The target is a bacterial BrnT family toxin.

Target sequence: MQIDGFDWDAGNLEKCSSHGVSLVEIESLFTRPHRITPDMKHSGDEERFLAIGHTDAGRPLFLVFTTRLNAGRLLVRPISARYMHVKEFRRYEW

Starting minibinder sequence: MPFYPIFLIVGFKADAELLKTKPFKVDLSQFGVKKATLLRKKLQVGDDGSALLVAKFETKDEITASSGDSFQLKVEVDGKVMDARAILITDLKQ

Computed backbone of the complex, before any changes:
């Protein structure tokens, strides 16, 4: 997985940690096996995407993210993160 | 044969105003896509005058990309070719 990097600030750090998921776990999702799909339920001004995979510890992880362009780099901006139960994760299995 | 959806996220430093009124062209042949039909686009202008284009296509071509990787892409708008960073998202294998 080769992304340009991540866009973090105080706002999304607080929101992404609110369910106990660490920044390291979120970033590792993009270097491990994963699936990305558009967030079809979101209708805001900004397009959002879902990234689904596992942490290094094997926990199912659900990430909502968007993108930002900064200094020629196309960055992933995490919006919210949570672990999933096995039943929910099976909806996204490939 | 099935249609494969593609979301393409494209970041430019160029004149984003042209994208509001002019068609754009991209070459996705590096991913095995010879022909793709644009279904929708959404333009977001950044604080620094950069633009973020999110475009949905469909294709009958079999896609050979890893979903979520960033790459260099040339975008043609109104005869002008611009260099951009892009992320391709598809609901295919990782």
């Amino acid at each position: 997985m080769q992304i340009d990097g991540f866009d973090w600030d105080a706002g999304n750090l607080e929101k992404c940690s609110s369910h106990g998921v660490s920044l390291v776990e979120i970033e590792s999702l993009f270097t491990r096996p994963h699936r990305i799909t558009p967030d079809m339920k979101h209708s805001g001004d900004e397009e959002r995407f879902l990234a689904i995979g596992h942490t290094d510890a094997g926990r199912p992880l659900f990430l909502v993210f968007t993108t930002r362009l900064n200094a020629g780099r196309l960055l992933v901006r995490p919006i919210s993160a949570r672990y999933m139960h096995v039943k929910e994760f099976r909806r996204y299995e490939w | 044969m099935p249609f494969y959806p593609i979301f393409l996220i494209v970041g430019f430093k160029a004149d984003a105003e042209l994208l509001k009124t002019k068609p754009f062209k991209v070459d996705l042949s590096q991913f095995g896509v010879k022909k793709a039909t644009l279904l929708r686009k959404k333009l977001q202008v950044g604080d620094d005058g950069s633009a973020l284009l999110v475009a949905k296509f469909e294709t009958k071509d079999e896609i050979t990309a890893s979903s979520g990787d960033s790459f260099q892409l040339k975008v043609e708008v109104d005869g002008k070719v611009m260099d951009a960073r892009a992320i391709l998202i598809t609901d295919l294998k990782q």

All structures and binding effects described here are computed predictions, not experimental measurements.

The first step combines the binder substitutions R40->F and S50->T, and is predicted to leave the stability of the complex about the same. Binder position 40 gives up a salt bridge to target E47, while threonine rests against target L69 as serine did. Added contacts elsewhere, with target F49 and L74, may offset the loss. The starting design remains the reference, the best design so far, on which each step builds.

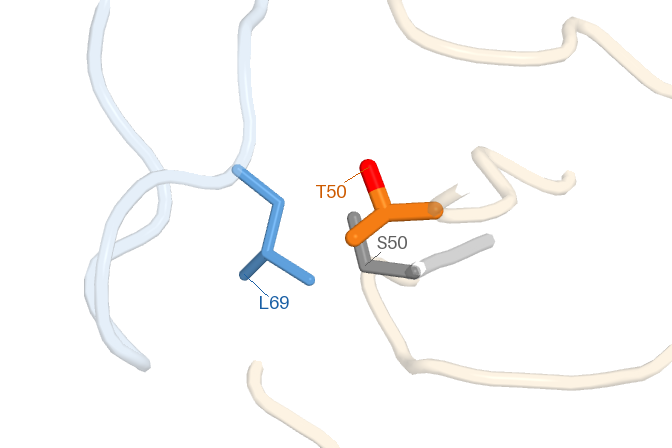
Binder S50->T is shown beside target L69, with the old side chain gray, the new one orange and the target blue. Throughout, dashed lines are the polar contacts of just the one model drawn; the discussion ignores those that don't recur across predictions.

D69->L makes no appreciable difference to predicted stability. Leucine lies against target M1 and Q2 but cannot keep the aspartate's hydrogen bond to the Q2 backbone, and binder S70 loses hydrogen bonds to target Q2 and D4. Nonpolar contact perhaps compensates, and the substitution is not kept.

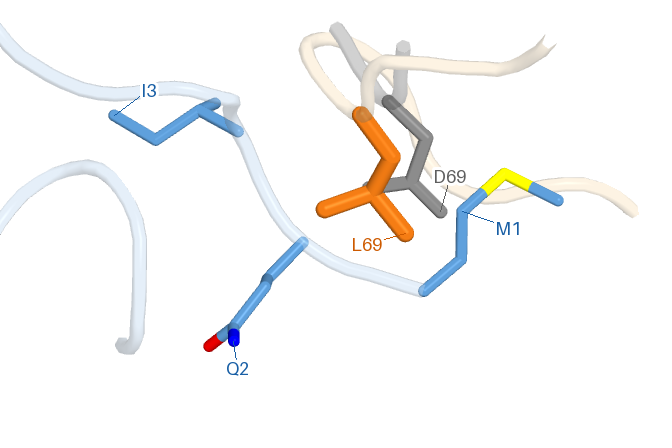
Binder D69->L is shown with target M1, Q2 and I3.

P5->V is predicted to stabilize the complex greatly. Proline had no lasting contact, whereas valine meets target M40. The binder shifts, bringing its F7 against target E47 and its Q44 to target R68 and the T67 backbone, at the cost of hydrogen bonds to target G44 and Q2. Valine suits a β-strand and restores the backbone NH that proline lacks, so a more regular first strand may matter as much as the new contact. This design becomes the reference.

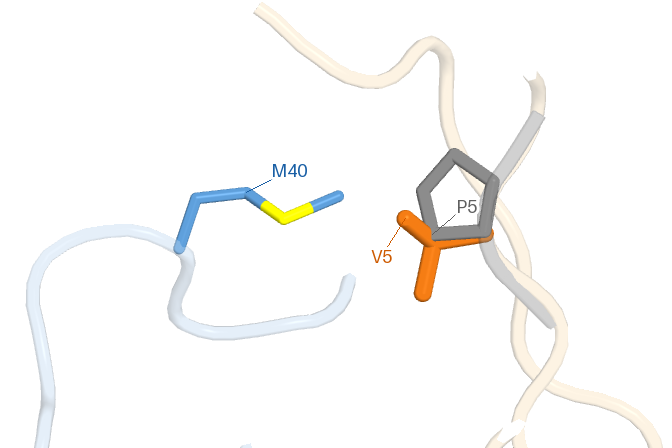
Binder P5->V is shown with target M40, the old binder overlaid on the new pose.

Together, R40->V and V54->F leave predicted stability essentially unchanged. The salt bridge from binder position 40 to target E47 disappears, while the larger F54 reaches target F49 as well as E47. Binder V5 also leaves target M40 with no net penalty, suggesting that this contact is replaceable. Neither substitution is retained.

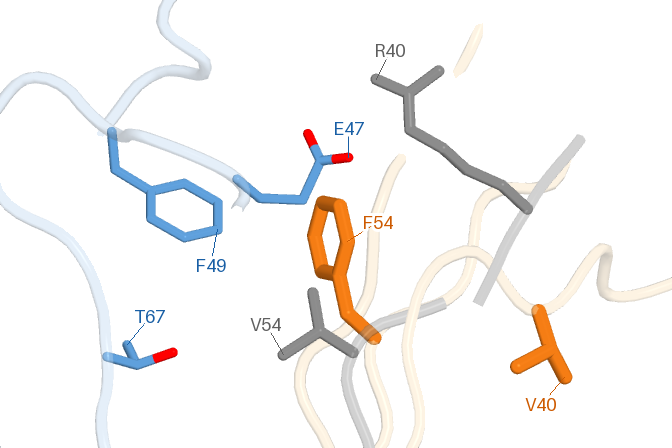
Binder V54->F and R40->V are shown with target E47, F49 and T67.

With L38->N, the prediction is a strongly destabilized complex. Neither side chain keeps a contact with the target, yet the pose changes and binder F7 loses target E47 and F49. The effect is probably indirect, since asparagine is polar and a poorer strand former than leucine. The reference keeps L38.

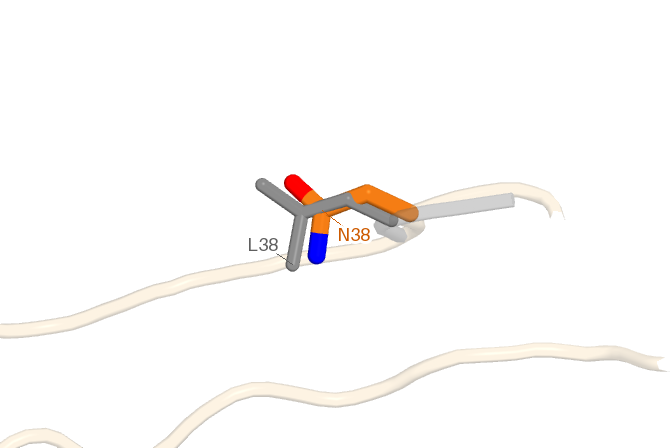
Binder L38->N is shown with the old binder overlaid on the new pose and no target residue close enough to draw.

K56->E is predicted to destabilize the complex severely and is discarded. The lysine only grazes target E47, but glutamate puts a like charge near that acidic residue, and repulsion may explain the change of pose. Binder K42 gains a salt bridge to target E47, while binder V5 and F7 lose contacts.

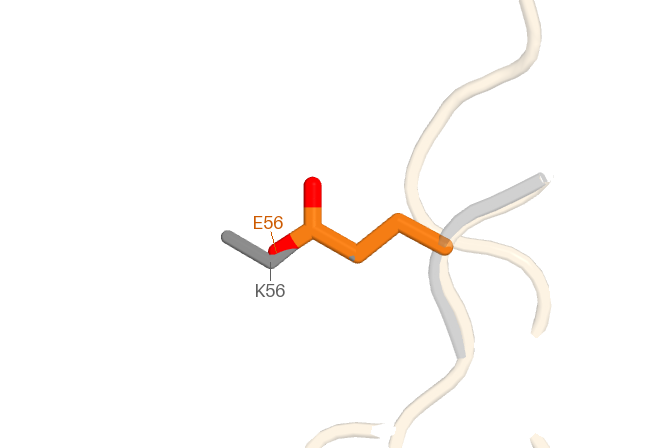
Binder K56->E is shown with the old binder overlaid on the new pose and no target residue in range.

The pair T90->K and D91->T brings a large predicted destabilization and is dropped. In this binder loop, K90 skims target T37 and P38, where threonine skimmed only P38, and T91 adds target M40 to the aspartate's contact with P38. Elsewhere, binder Q44 loses its hold on target L69, including a hydrogen bond to the backbone. That loss may contribute, but neither substitution can be blamed alone.

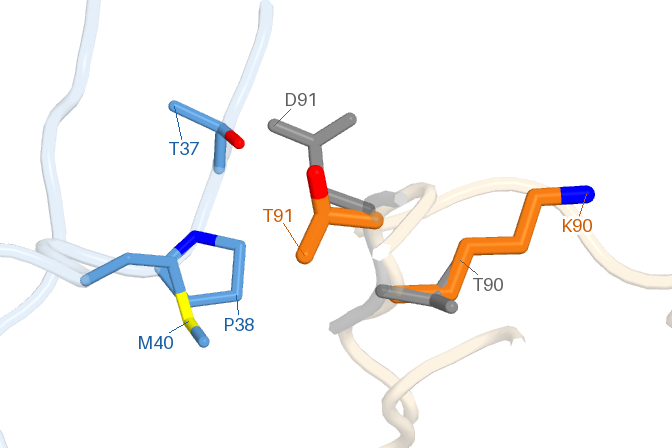
Binder D91->T and T90->K are shown with target T37, P38 and M40.

G46->I with S67->L is predicted to destabilize the complex sharply. In the reference, which stands, binder G46 lightly brushes target L69 and binder S67 hydrogen-bonds to the backbone of target I36. The variant cannot be placed reliably, so its contacts are unknown. Crowding at position 46 and loss of the serine hydroxyl are both plausible causes.

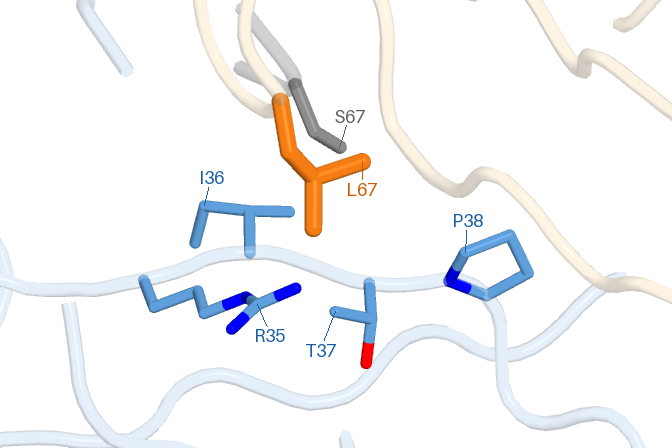
Binder S67->L is shown with target R35, I36, T37 and P38, the variant overlaid on the earlier design's pose.

V5->Y destabilizes the modelled complex. Tyrosine does not keep valine's contact with target M40, and the binder moves, withdrawing its Q44 from target T67 and R68. The ring may be too bulky for the arrangement that valine supports, so V5 stays.

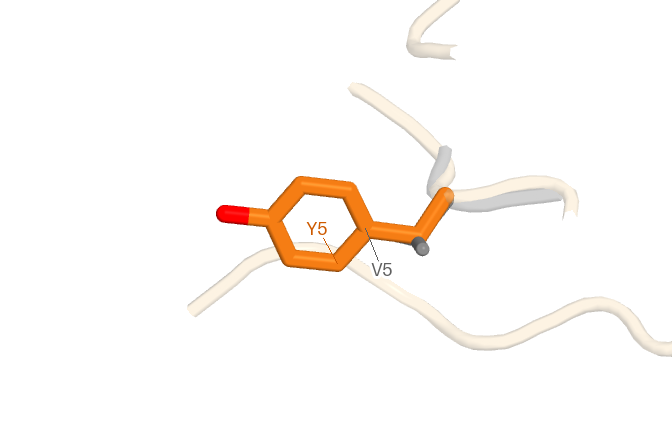
Binder V5->Y is shown with the old binder overlaid on the new pose and no target residue near enough to draw.

Combining S50->T and S67->K is predicted to destabilize the complex greatly, and both are set aside. T50 firms up a marginal contact with target G72, but K67 forfeits the hydrogen bond to the target I36 backbone and finds no other partner. Because S50->T was tolerated in the first step, suspicion falls on position 67, although neither step isolates it.

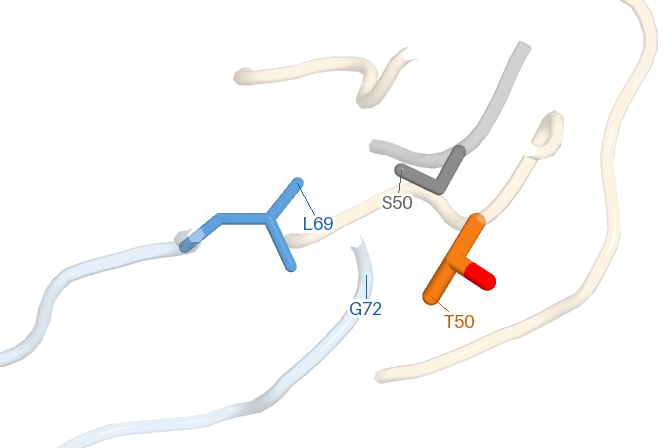
Binder S50->T is shown with target L69 and G72.

For F7->Q, the prediction is a less stable complex. Phenylalanine spans target P38, E47 and F49, whereas glutamine, in a shifted pose, reaches only P38. A polar amide seems a poor match for the proline and aromatic rings of this patch, and binder F7 is retained.

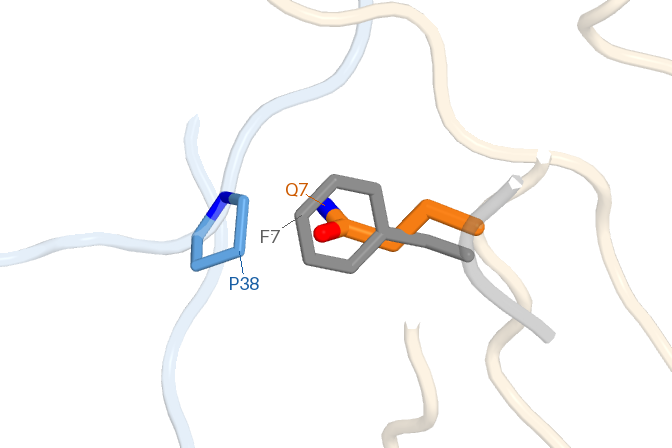
Binder F7->Q is shown with target P38, the old binder overlaid on the new pose.

At the same position, F7->M is predicted to destabilize the complex strongly. Methionine keeps target P38 and F49 but not E47, and binder Q44 again parts from target T67 and R68 as the pose changes. Hydrophobicity alone appears not to replace the flat, rigid ring, so the reference stands. The contacts do not explain why methionine fares worse than glutamine.

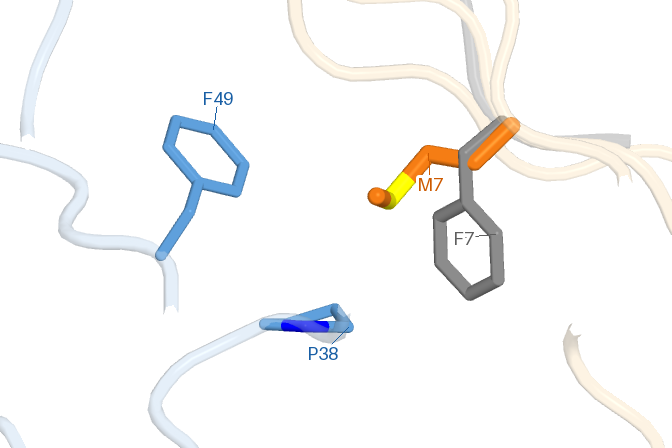
Binder F7->M is shown with target P38 and F49, the old binder overlaid on the new pose.

V5->H causes a large predicted destabilization and is rejected. Like tyrosine, histidine misses target M40, and the displaced binder loses the links from its Q44 to target T67 and R68. Valine outperforms proline and both aromatic residues here, consistent with a preference for a compact, β-branched side chain.

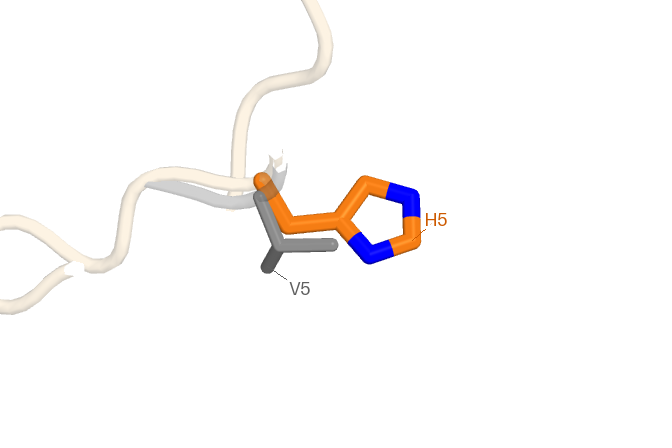
Binder V5->H is shown with the old binder overlaid on the new pose and no target residue within drawing distance.

G68->S is predicted to destabilize the complex. Glycine sits at the fringe of target M1 and I36, and serine at the fringe of M1 and Q2. The pose nevertheless moves, separating binder V5 from target M40 and binder Q44 from target T67 and R68. Glycine, which is kept, may allow a backbone shape that serine disfavors.

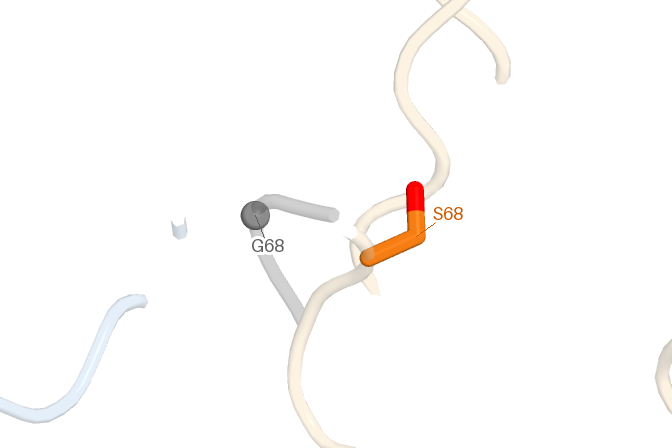
Binder G68->S is shown with the old binder overlaid on the new pose and no target residue close enough to appear.

K42->R and I87->T are together predicted to stabilize the complex. Arginine preserves lysine's hydrogen bond to the target D45 backbone but leans on target E46 instead of D45, and threonine touches target M1 as isoleucine did. Contacts along the binder's first strand also change: its Y4 takes over target M40 from V5, and its I6 meets target P38 and F49, while its F7 leaves P38 and E47. Arginine's broad charged group plausibly suits the acidic loop, but the credit cannot be divided. Both substitutions enter the reference.

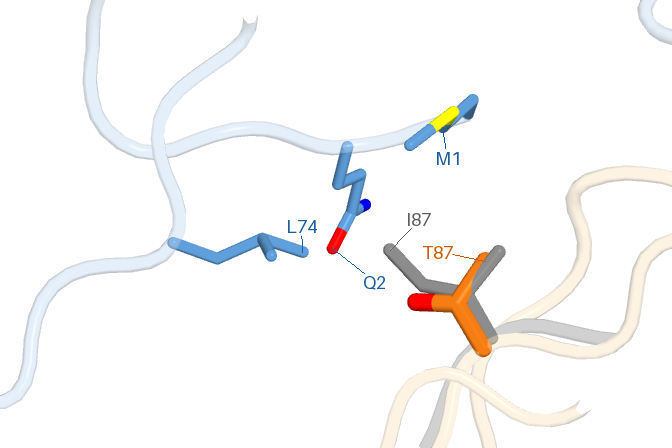
Binder I87->T is shown with target M1, Q2 and L74.

F71->R stabilizes the predicted complex and is carried forward. Neither residue engages the target persistently, so direct contacts do not explain the gain. The binder's first strand changes partners again, with its P2 now on target M40 and its Y4 on target P38 and F49, which suggests an indirect effect.

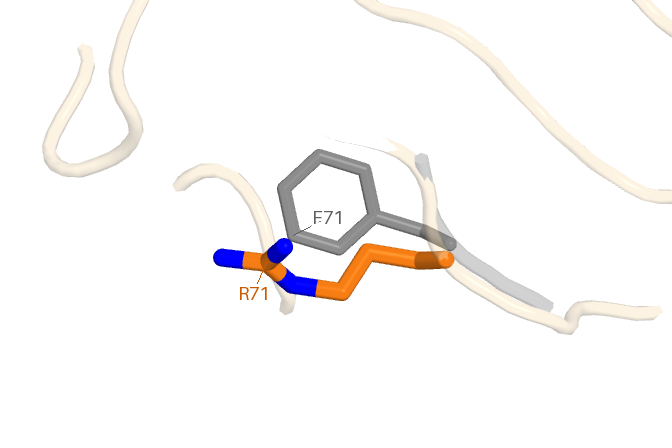
Binder F71->R is shown with no target residue close enough to draw.

The best design overall thus carries P5->V, K42->R, I87->T and F71->R, and is predicted to form a far more stable complex than the starting design, with a confidently modelled interface.

Final sequence: MPFYVIFLIVGFKADAELLKTKPFKVDLSQFGVKKATLLRKRLQVGDDGSALLVAKFETKDEITASSGDSRQLKVEVDGKVMDARATLITDLKQ

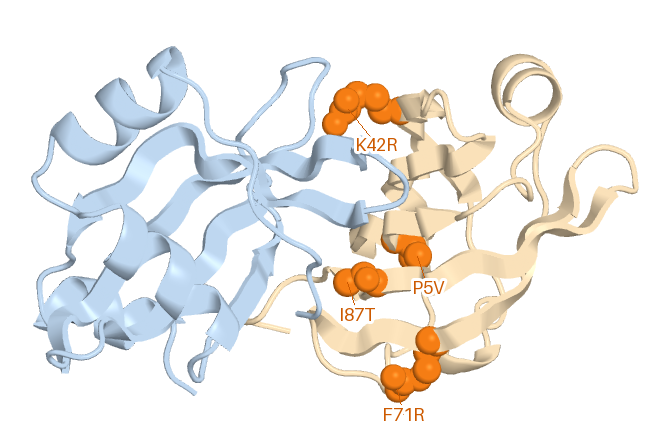
The whole final complex is shown with the target pale blue, the binder pale orange and the side chains that differ from the start as orange spheres.

Against this target, the predictions favor aromatic and branched nonpolar side chains over the surface formed by target I36, P38, F49 and L74, supplied by binder Y4, I6, L52 and I89. Acidic sites are matched by positive charge, with binder R42 bridging to target E46 and E47, and binder R85 to target D4. Polar residues hold exposed target backbone, notably binder Q44 at target T67 and L69, and binder S67 at target I36.

The predictions also favor several binder residues with little or no contact in the final complex: valine at 5, phenylalanine at 7, leucine at 38, glycine at 68 and arginine at 71, although the first four were tested only before the last rearrangements of the first strand. They argue against proline or aromatic rings at binder position 5, flexible replacements for F7, asparagine at 38, a negative charge at 56 near target E47 and, more tentatively, long side chains in place of binder S67.